# Editing a nanobody against an OmpR/PhoB-type domain-containing protein

The nanobody covered a patch of strands and neighboring loops on an OmpR/PhoB-type domain-containing protein from Enterobacterales. The strands offered aromatic and aliphatic side chains, and one loop presented a pair of serines beside a phenylalanine.

Target sequence: MDKTIFGYYIEPDVYFDINKRMLVNVDKNIRSHSYSPVTLRETMFHLLVYLLENAKGNIISNSDILLNVWDNYGLSSSNQRLWQVMNALKIKLNSVGVTEDFIMRVESKGYYVRENLVNILYTNKKSSFAGNHSDADQVIY

Starting nanobody: QLQLVESGGGLVQAGGSMRLSCAASRNIIIYLMGWHRQAPGKQRELVAKIFISIIDYADSVKGRFTISRDNTKNTVYLQMNSLKVEDTAVYYCAAYDPLSGAEYWGQGTQVTVSS

Modelled complex:
């Protein structure tokens, strides 16, 4: 069955929208804390998507991240740049309510994402809600 | 499972306004909610959809229609302004569960725009 991923739901209460590059907390029952939506800059967005696609339950090396998030986009890469953008991403994730241990560093090996917190959100080829996405992301009936 | 009941349709003159409501039988926060329409002899088309705070419209209704929701009432709205004769259709409320792929549909409400 052909599927188009439009976002990710990160437990307990965070939605990540691919098209808008936005993180949104959806919990309306917590009045004592108000989470503002955040928009991710391009490299930070690519980093999060790469981790969500490739690092769920798997350790992804720094070199793989640098290749796929920097080098393949024509950007200069370094471990220092990776560290800076990763730290900023963790801060953004925490600011919308994602747990601090969602992205884990494994010394000498790389990063992984807690797979049990991630739910893939997609439309299938037969969904009536396909159609307002970009043509590259659309599934045609 | 999830039940959807539309209301607010009827007859309106071109240039007029109308607001549709869709009441859901349970919490709709994690559902992709939408309005579809089907004019006679045409295929059903998506008009507007909302997931959380992310909203999309069909090009034919951008700037004239507004989708919104009130999660405390489990209700989705479609405010239709500057109505045209070509907006005449049966309007359906729908919900999509992005985790399971299930779709739920209301019964539809007729909107007729007269010149």
């Amino acid at each position: 069955m052909d599927k188009t991923i439009f976002g990710y739901y990160i437990e307990p209460d965070v939605y990540f929208d691919i098209n808008k590059r936005m993180l949104v907390n959806v919990d309306k029952n917590i009045r004592s804390h108000s989470y503002s939506p955040v928009t991710l800059r391009e490299t930070m967005f690519h980093l999060l998507v790469y981790l969500l696609e490739n690092a769920k339950g798997n350790i992804i090396s720094n070199s793989d991240i640098l290749l796929n998030v920097w080098d393949n986009y024509g950007l200069s890469s370094s471990n220092q740049r990776l560290w800076q953008v990763m730290n900023a991403l963790k801060i953004k994730l925490n600011s919308v309510g994602v747990t601090e241990d969602f992205i884990m560093r494994v010394e000498s090996k790389g990063y992984y994402v807690r797979e049990n917190l991630v739910n893939i959100l997609y439309t299938n080829k037969k969904s009536s809600f396909a159609g307002n996405h970009s043509d590259a992301d659309q599934v045609i009936y | 499972q999830l039940q959807l009941v539309e209301s607010g349709g009827g007859l309106v003159q071109a240039g007029g306004s109308m607001r549709l409501s869709c009441a859901a039988s349970r919490n709709i926060i994690i559902y992709l909610m939408g309005w579809h329409r089907q004019a006679p002899g045409k295929q059903r088309e998506l008009v507007a959809k909302i997931f959380i705070s992310i909203i999309d419209y069909a090009d034919s209704v951008k700037g004239r229609f507004t989708i919104s929701r009130d999660n405390t009432k489990n209700t989705v709205y479609l405010q239709m302004n500057s109505l045209k004769v070509e907006d005449t259709a049966v309007y359906y409320c729908a919900a999509y569960d992005p985790l399971s792929g299930a779709e739920y549909w209301g019964q539809g409400t007729q909107v007729t725009v007269s010149s």

Residues are numbered sequentially along each chain, not by an antibody scheme. At the start, binder F51, I52 and I54 in CDR2 gathered around target Y15, while CDR3 ran along the target strand containing L121 and Y122. Binder L32, L46, K49, A94 and Y96 surrounded target F129.

All structures and outcomes here were computed, and none was measured in an assay. Each trial was compared with the parent sequence, meaning the best design up to that point.

## Trial 1: D56S+P98G

Against the parent sequence, D56S+P98G was predicted to bind about equally well and was not kept. Binder S56 gained a hydrogen bond to target D137. In CDR3, G98 gave up proline's packing against target F6 and L121 but made a backbone hydrogen bond with target Y122, while binder Y96 lost its own bond there. Gains and losses may have canceled.

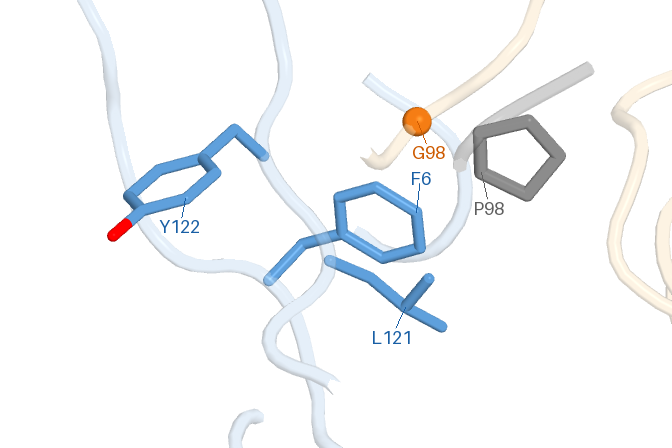
P98G beside target F6, L121 and Y122, with the old side chain in gray, the new residue in orange and the target in blue. Here and below, any dashes link polar atoms that lie close in one sampled model; a bond that most other predictions lack is treated as absent in the text.

## Trial 2: I29R+S53I

The modeled complex suggested that I29R+S53I tightened binding, and both edits entered the parent sequence. In CDR1, I29 had rested against target V26 and K28. Arginine kept the V26 contact and added salt bridges to target D13 and D27. In CDR2, I53 packed against target V24, which serine had only grazed. Either charge pairing or added nonpolar contact could explain the gain.

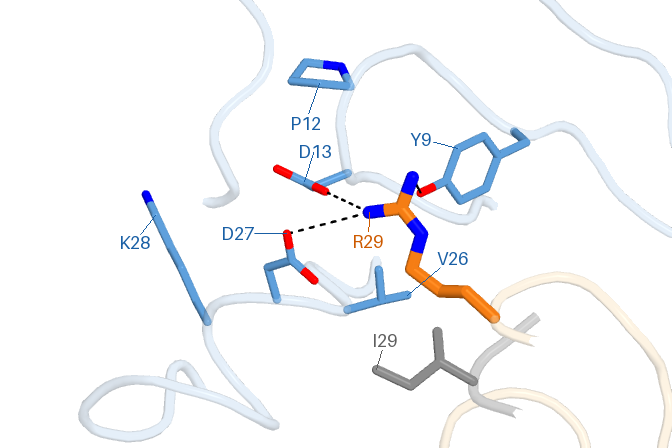
I29R among target D13, V26, D27 and K28.

## Trial 3: I55D+A95Y

According to the structural model, I55D+A95Y left binding essentially unaffected, so the parent sequence stayed. Binder position 55 lost a marginal contact with target I140, and Y95, despite its size, only skimmed target F129, as alanine had. Neither side chain appeared to contribute much to the interface.

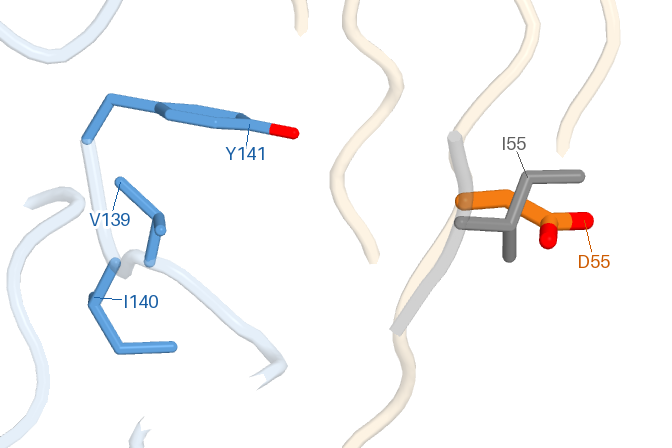
I55D near target V139, I140 and Y141.

## Trial 4: I52Q+I53N

Introduced into the binder, I52Q+I53N severely compromised predicted affinity and was discarded. Binder I52 had lain against target Y15 and V26, and binder I53 against target V24. The variant could not be placed reliably, so its contacts are unknown. Polar amides were probably a poor match for this nonpolar surface.

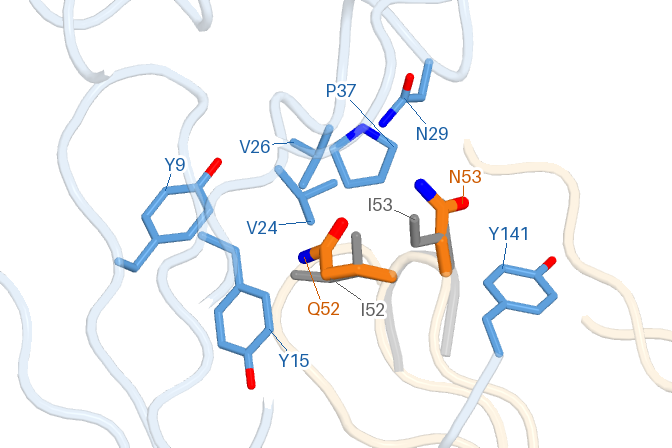
I52Q+I53N laid onto the earlier pose, near target Y15, V24 and V26.

## Trial 5: Y96Q

With Y96Q in place, predicted binding fell, and tyrosine was retained. This CDR3 residue had hydrogen-bonded to the backbone of target Y122 and N124 and packed along target T123, N124, S127 and F129. Glutamine kept the F129 contact and bonded to S127, but lost the backbone bonds. Tyrosine's combination of a broad ring and a polar tip likely let it span strand and loop.

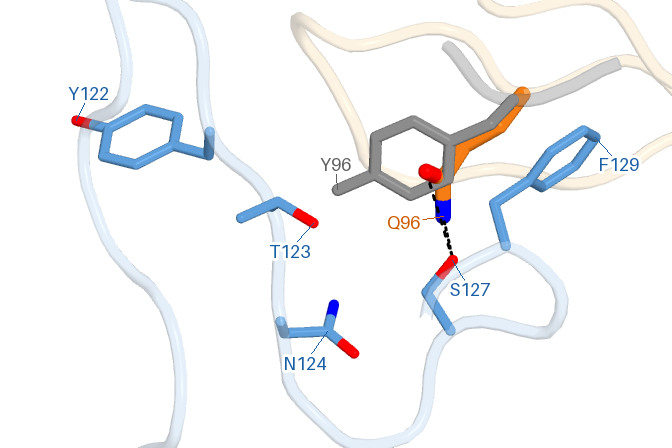
Y96Q beside target Y122, T123, N124, S127 and F129.

## Trial 6: I30F+I53G

Compared with the parent sequence, I30F+I53G was predicted to bind far worse and was dropped. Binder I30 had contacted target Y9, and binder I53 target V24, but the variant had no dependable pose. Phenylalanine may have crowded CDR1, or glycine may have removed packing and loosened CDR2. The trial could not separate these possibilities.

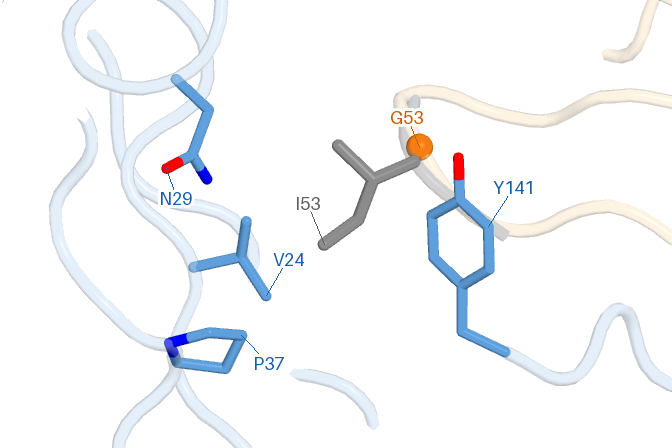
I53G laid onto the earlier pose, near target V24, N29, P37 and Y141.

## Trial 7: R29F+I55T

Modeling suggested that R29F+I55T loosened binding, and the pair was rejected. Binder F29 still met target V26 but could not replace arginine's salt bridges to target D13 and D27. The pose shifted, binder I30 left target Y9, and position 55 traded a faint contact with target I140 for one with target K20. The lost charge was a plausible cause, though it was not tested alone.

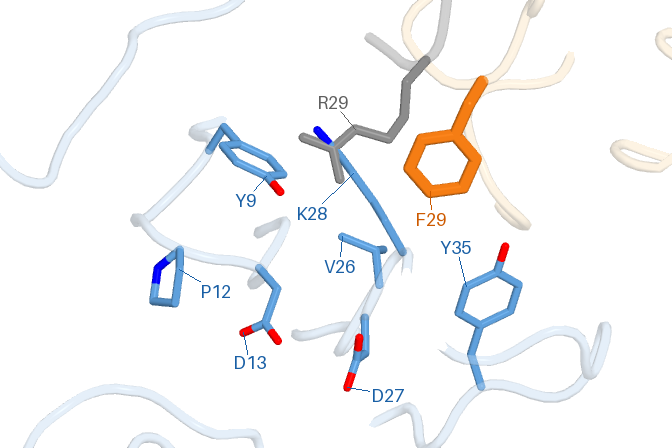
R29F among target Y9, D13, V26 and D27.

## Trial 8: L32I+P98L

In the structural model, L32I+P98L left binding about the same and was not adopted. In CDR1, I32 kept its contact with target F129 and also reached target F6. Binder L98 reproduced proline's packing on target F6 and L121 and its backbone bond with target Y122, although binder Y96 lost its bond to that residue. These nonpolar replacements seemed to do much the same job as the originals.

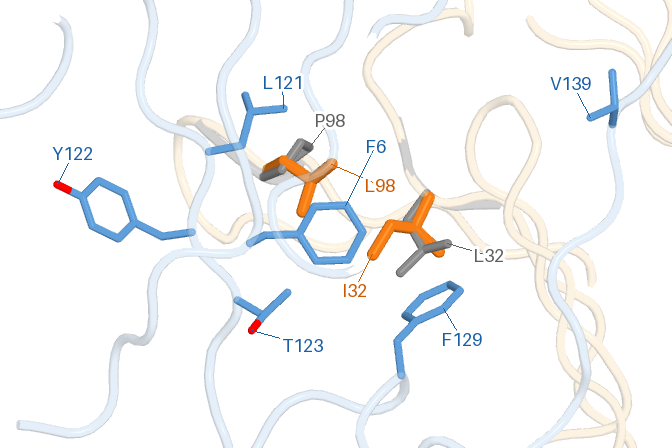
L32I+P98L beside target F6, L121, Y122 and F129.

## Trial 9: K49N+P98A

Introducing K49N+P98A compromised computed affinity, so neither edit was kept. Binder K49 had lain against target F129 and hydrogen-bonded to its backbone, whereas the shorter asparagine hardly reached it. Framework residues L46 and W105 also lost their packing on that target loop. Binder A98 preserved proline's contacts, which made the lost lysine the likelier, though unproven, cause.

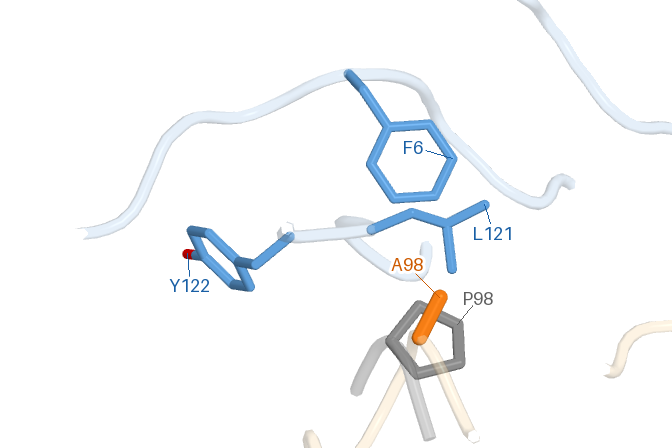
P98A beside target F6, L121 and Y122.

## Trial 10: I52L+I55T

With I52L+I55T in place, predicted binding rose, and the variant became the parent sequence. Binder L52 kept target Y15 and V26 and added target Y9, while T55 made no lasting contact. Binder R29 lost its bridge to target D27 but engaged target Y9, E11 and the P12 backbone, and binder I53 left target V24. Leucine's different branching may have allowed this resettling, although neither edit was isolated.

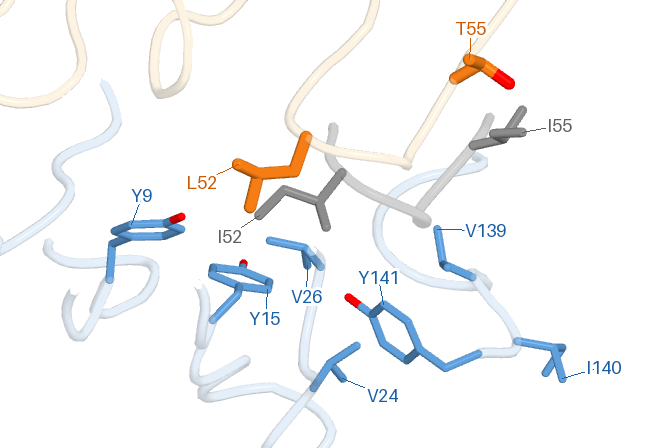
I52L+I55T with target Y9, Y15, V26 and I140.

## Trial 11: L32I

Against the new parent sequence, L32I alone was computed to be about equivalent and was not carried forward. Isoleucine again added target F6 to the existing contact with target F129, and binder H36 gained packing on F129. Extra contacts did not necessarily mean tighter predicted binding.

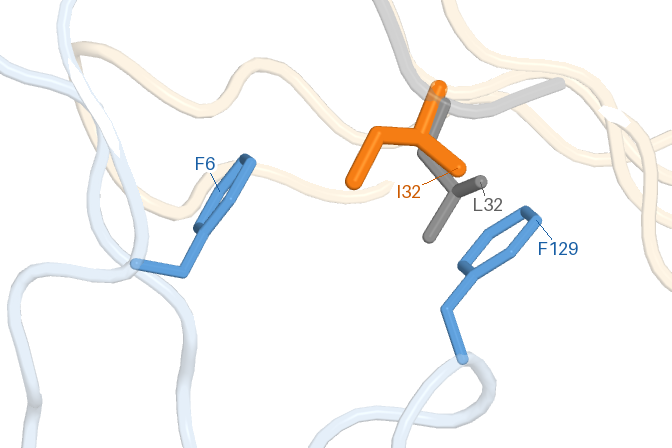
L32I beside target F6 and F129.

## Trial 12: I30Y+L32D

The modeling indicated that I30Y+L32D greatly loosened binding, and the pair was discarded. Binder I30 had packed against target Y9, and binder L32 against target F129. No trustworthy pose emerged for the variant. Burying aspartate beside a phenylalanine would probably be costly, but an aromatic residue at position 30 had also accompanied the large loss in trial 6.

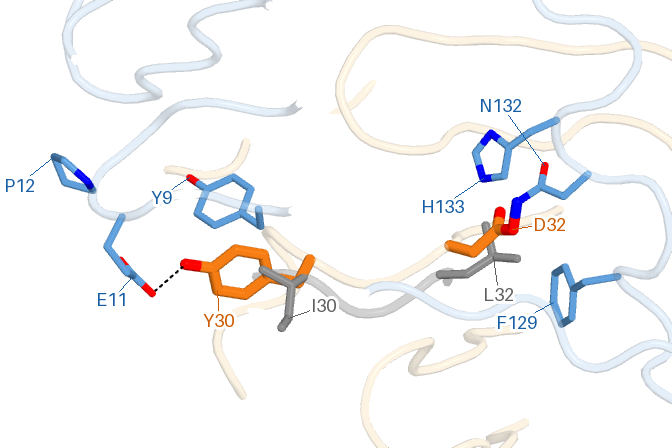
I30Y+L32D with target Y9, E11, P12 and F129.

## Trial 13: I54F

According to the structural model, I54F increased binding, and it joined the parent sequence. In CDR2, I54 had been resting on target V139 and Y141. Phenylalanine instead contacted target Y15, V24 and I140. This single edit earned the credit, probably because its broad ring linked the nonpolar strand surface to the target's C-terminal segment.

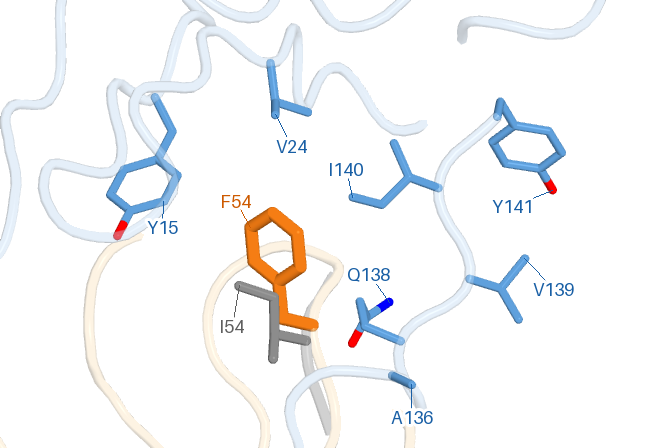
I54F among target Y15, V24, V139, I140 and Y141.

## Trial 14: R29I+Y96E

Placed in the binder, R29I+Y96E gave a much lower predicted affinity and was rejected. Binder I29 only brushed target K28, losing arginine's interactions with target Y9, E11 and P12. Binder E96, like glutamine earlier, contacted target S127 and F129 but lacked the backbone bonds to target Y122 and N124. New contacts from binder I53 to target V24 and binder D56 to target H133 apparently could not compensate.

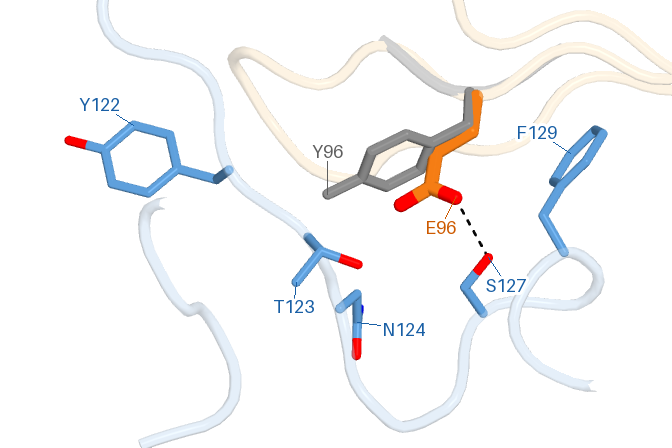
Y96E beside target Y122, T123, N124, S127 and F129.

## Trial 15: F51K

With F51K in place, modeled binding fell sharply, so phenylalanine stayed. Binder F51 had packed against target F6 and Y15. Lysine kept the F6 contact and formed a salt bridge with target D17 but lost Y15, while binder F54 lost target V24. A charge pair seemed a poor substitute for an aromatic ring on this surface.

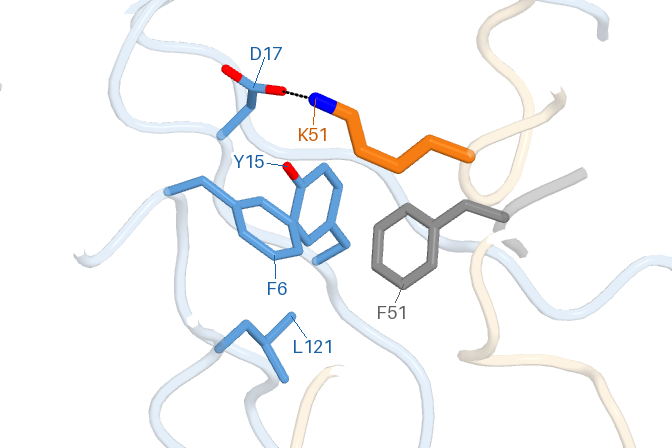
F51K among target F6, Y15, D17 and L121.

## Trial 16: L52F+A95V

Relative to the parent sequence, L52F+A95V was predicted to bind worse and was dropped. Binder F52 touched the same target residues as leucine (Y9, Y15 and V26), and position 95 still only grazed target F129, so the direct contacts did not explain the loss. Binder R29, however, gave up its packing on target Y9 and moved its salt bridge from target E11 to D13, perhaps displaced by the larger ring.

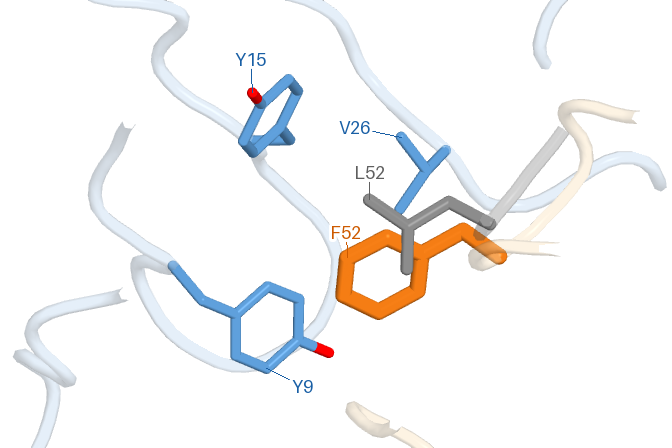
L52F beside target Y9, Y15 and V26.

## Trial 17: F54L

The modeled complex suggested that F54L weakened binding, and phenylalanine was retained. Leucine still reached target Y15 but exchanged target V24 and I140 for V139 and Y141, the residues that isoleucine had touched just before trial 13. Both aliphatic side chains fared worse than phenylalanine, implying that size or ring shape mattered beyond hydrophobicity.

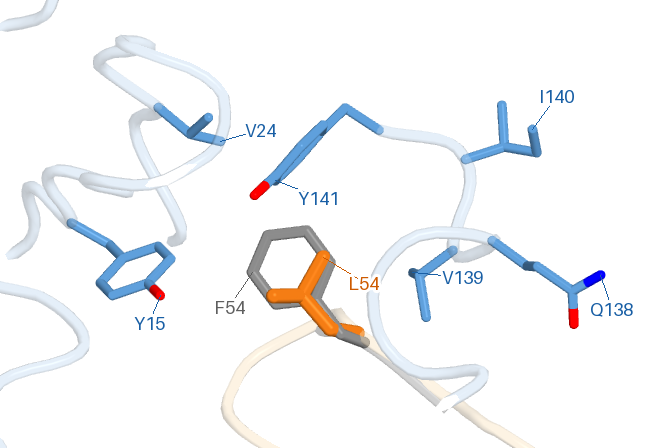
F54L among target Y15, V24, V139, I140 and Y141.

## Trial 18: D56K+A58T

According to the model, D56K+A58T greatly decreased binding, and the pair was not kept. Binder D56 and A58 had each made only a glancing contact with target N132. The variant adopted a different pose, in which K56 formed salt bridges with target D13 and D27 and T58 had no stable partner. The reversed charge may have drawn CDR2 toward those acids at the expense of the earlier interface.

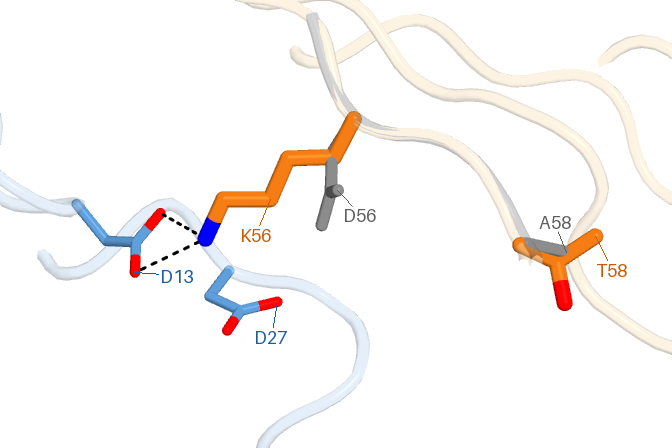
D56K+A58T near target D13 and D27, with the old binder laid onto the new pose.

## The resulting design

The best design came from trial 13 and carried I29R+I52L+S53I+I54F+I55T. It was predicted to bind far better than the starting nanobody, and its interface was modeled with confidence.

Final sequence: QLQLVESGGGLVQAGGSMRLSCAASRNIRIYLMGWHRQAPGKQRELVAKIFLIFTDYADSVKGRFTISRDNTKNTVYLQMNSLKVEDTAVYYCAAYDPLSGAEYWGQGTQVTVSS

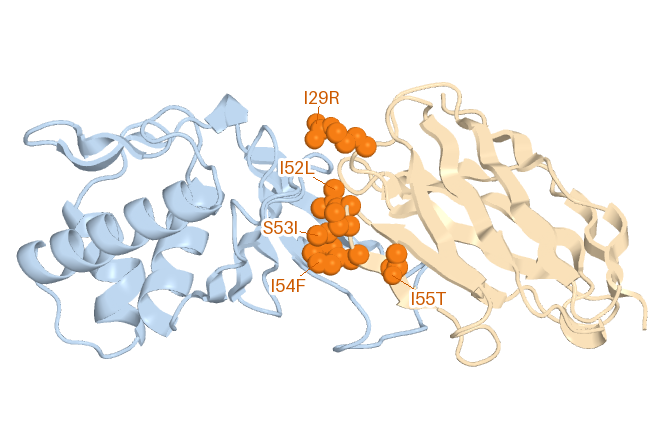
The whole final complex, with the target in pale blue, the binder in pale orange and the side chains that differ from the start as orange spheres.

## What this target wants from a binder

On the nonpolar surface formed by target F6, Y9, Y15, V24 and V26, the predictions favored a hydrophobic CDR2, with phenylalanine at binder positions 51 and 54, leucine at 52 and isoleucine at 53. Beside it, they favored arginine at binder position 29, within reach of the acidic loop around target E11. Single edits supported the phenylalanines, whereas the evidence for positions 29, 52 and 53 came from pairs.

Around target F129, the predictions favored binder Y96, which also bonded to the backbone of target Y122 and N124. They probably also favored the long lysine at 49 and an aliphatic residue at 32. Binder H36, E103 and W105 held target S128 but were never varied. Positions 55, 95 and 98 appeared more tolerant.

The predictions argued against lysine at 51, smaller aliphatic residues at 54 and flexible polar replacements for Y96. Paired edits also cast doubt on amides at 52 and 53, glycine at 53, aromatics at 30 or 52, aspartate at 32 and lysine at 56. New salt bridges did not improve predicted binding when they came at the cost of aromatic packing or the established pose.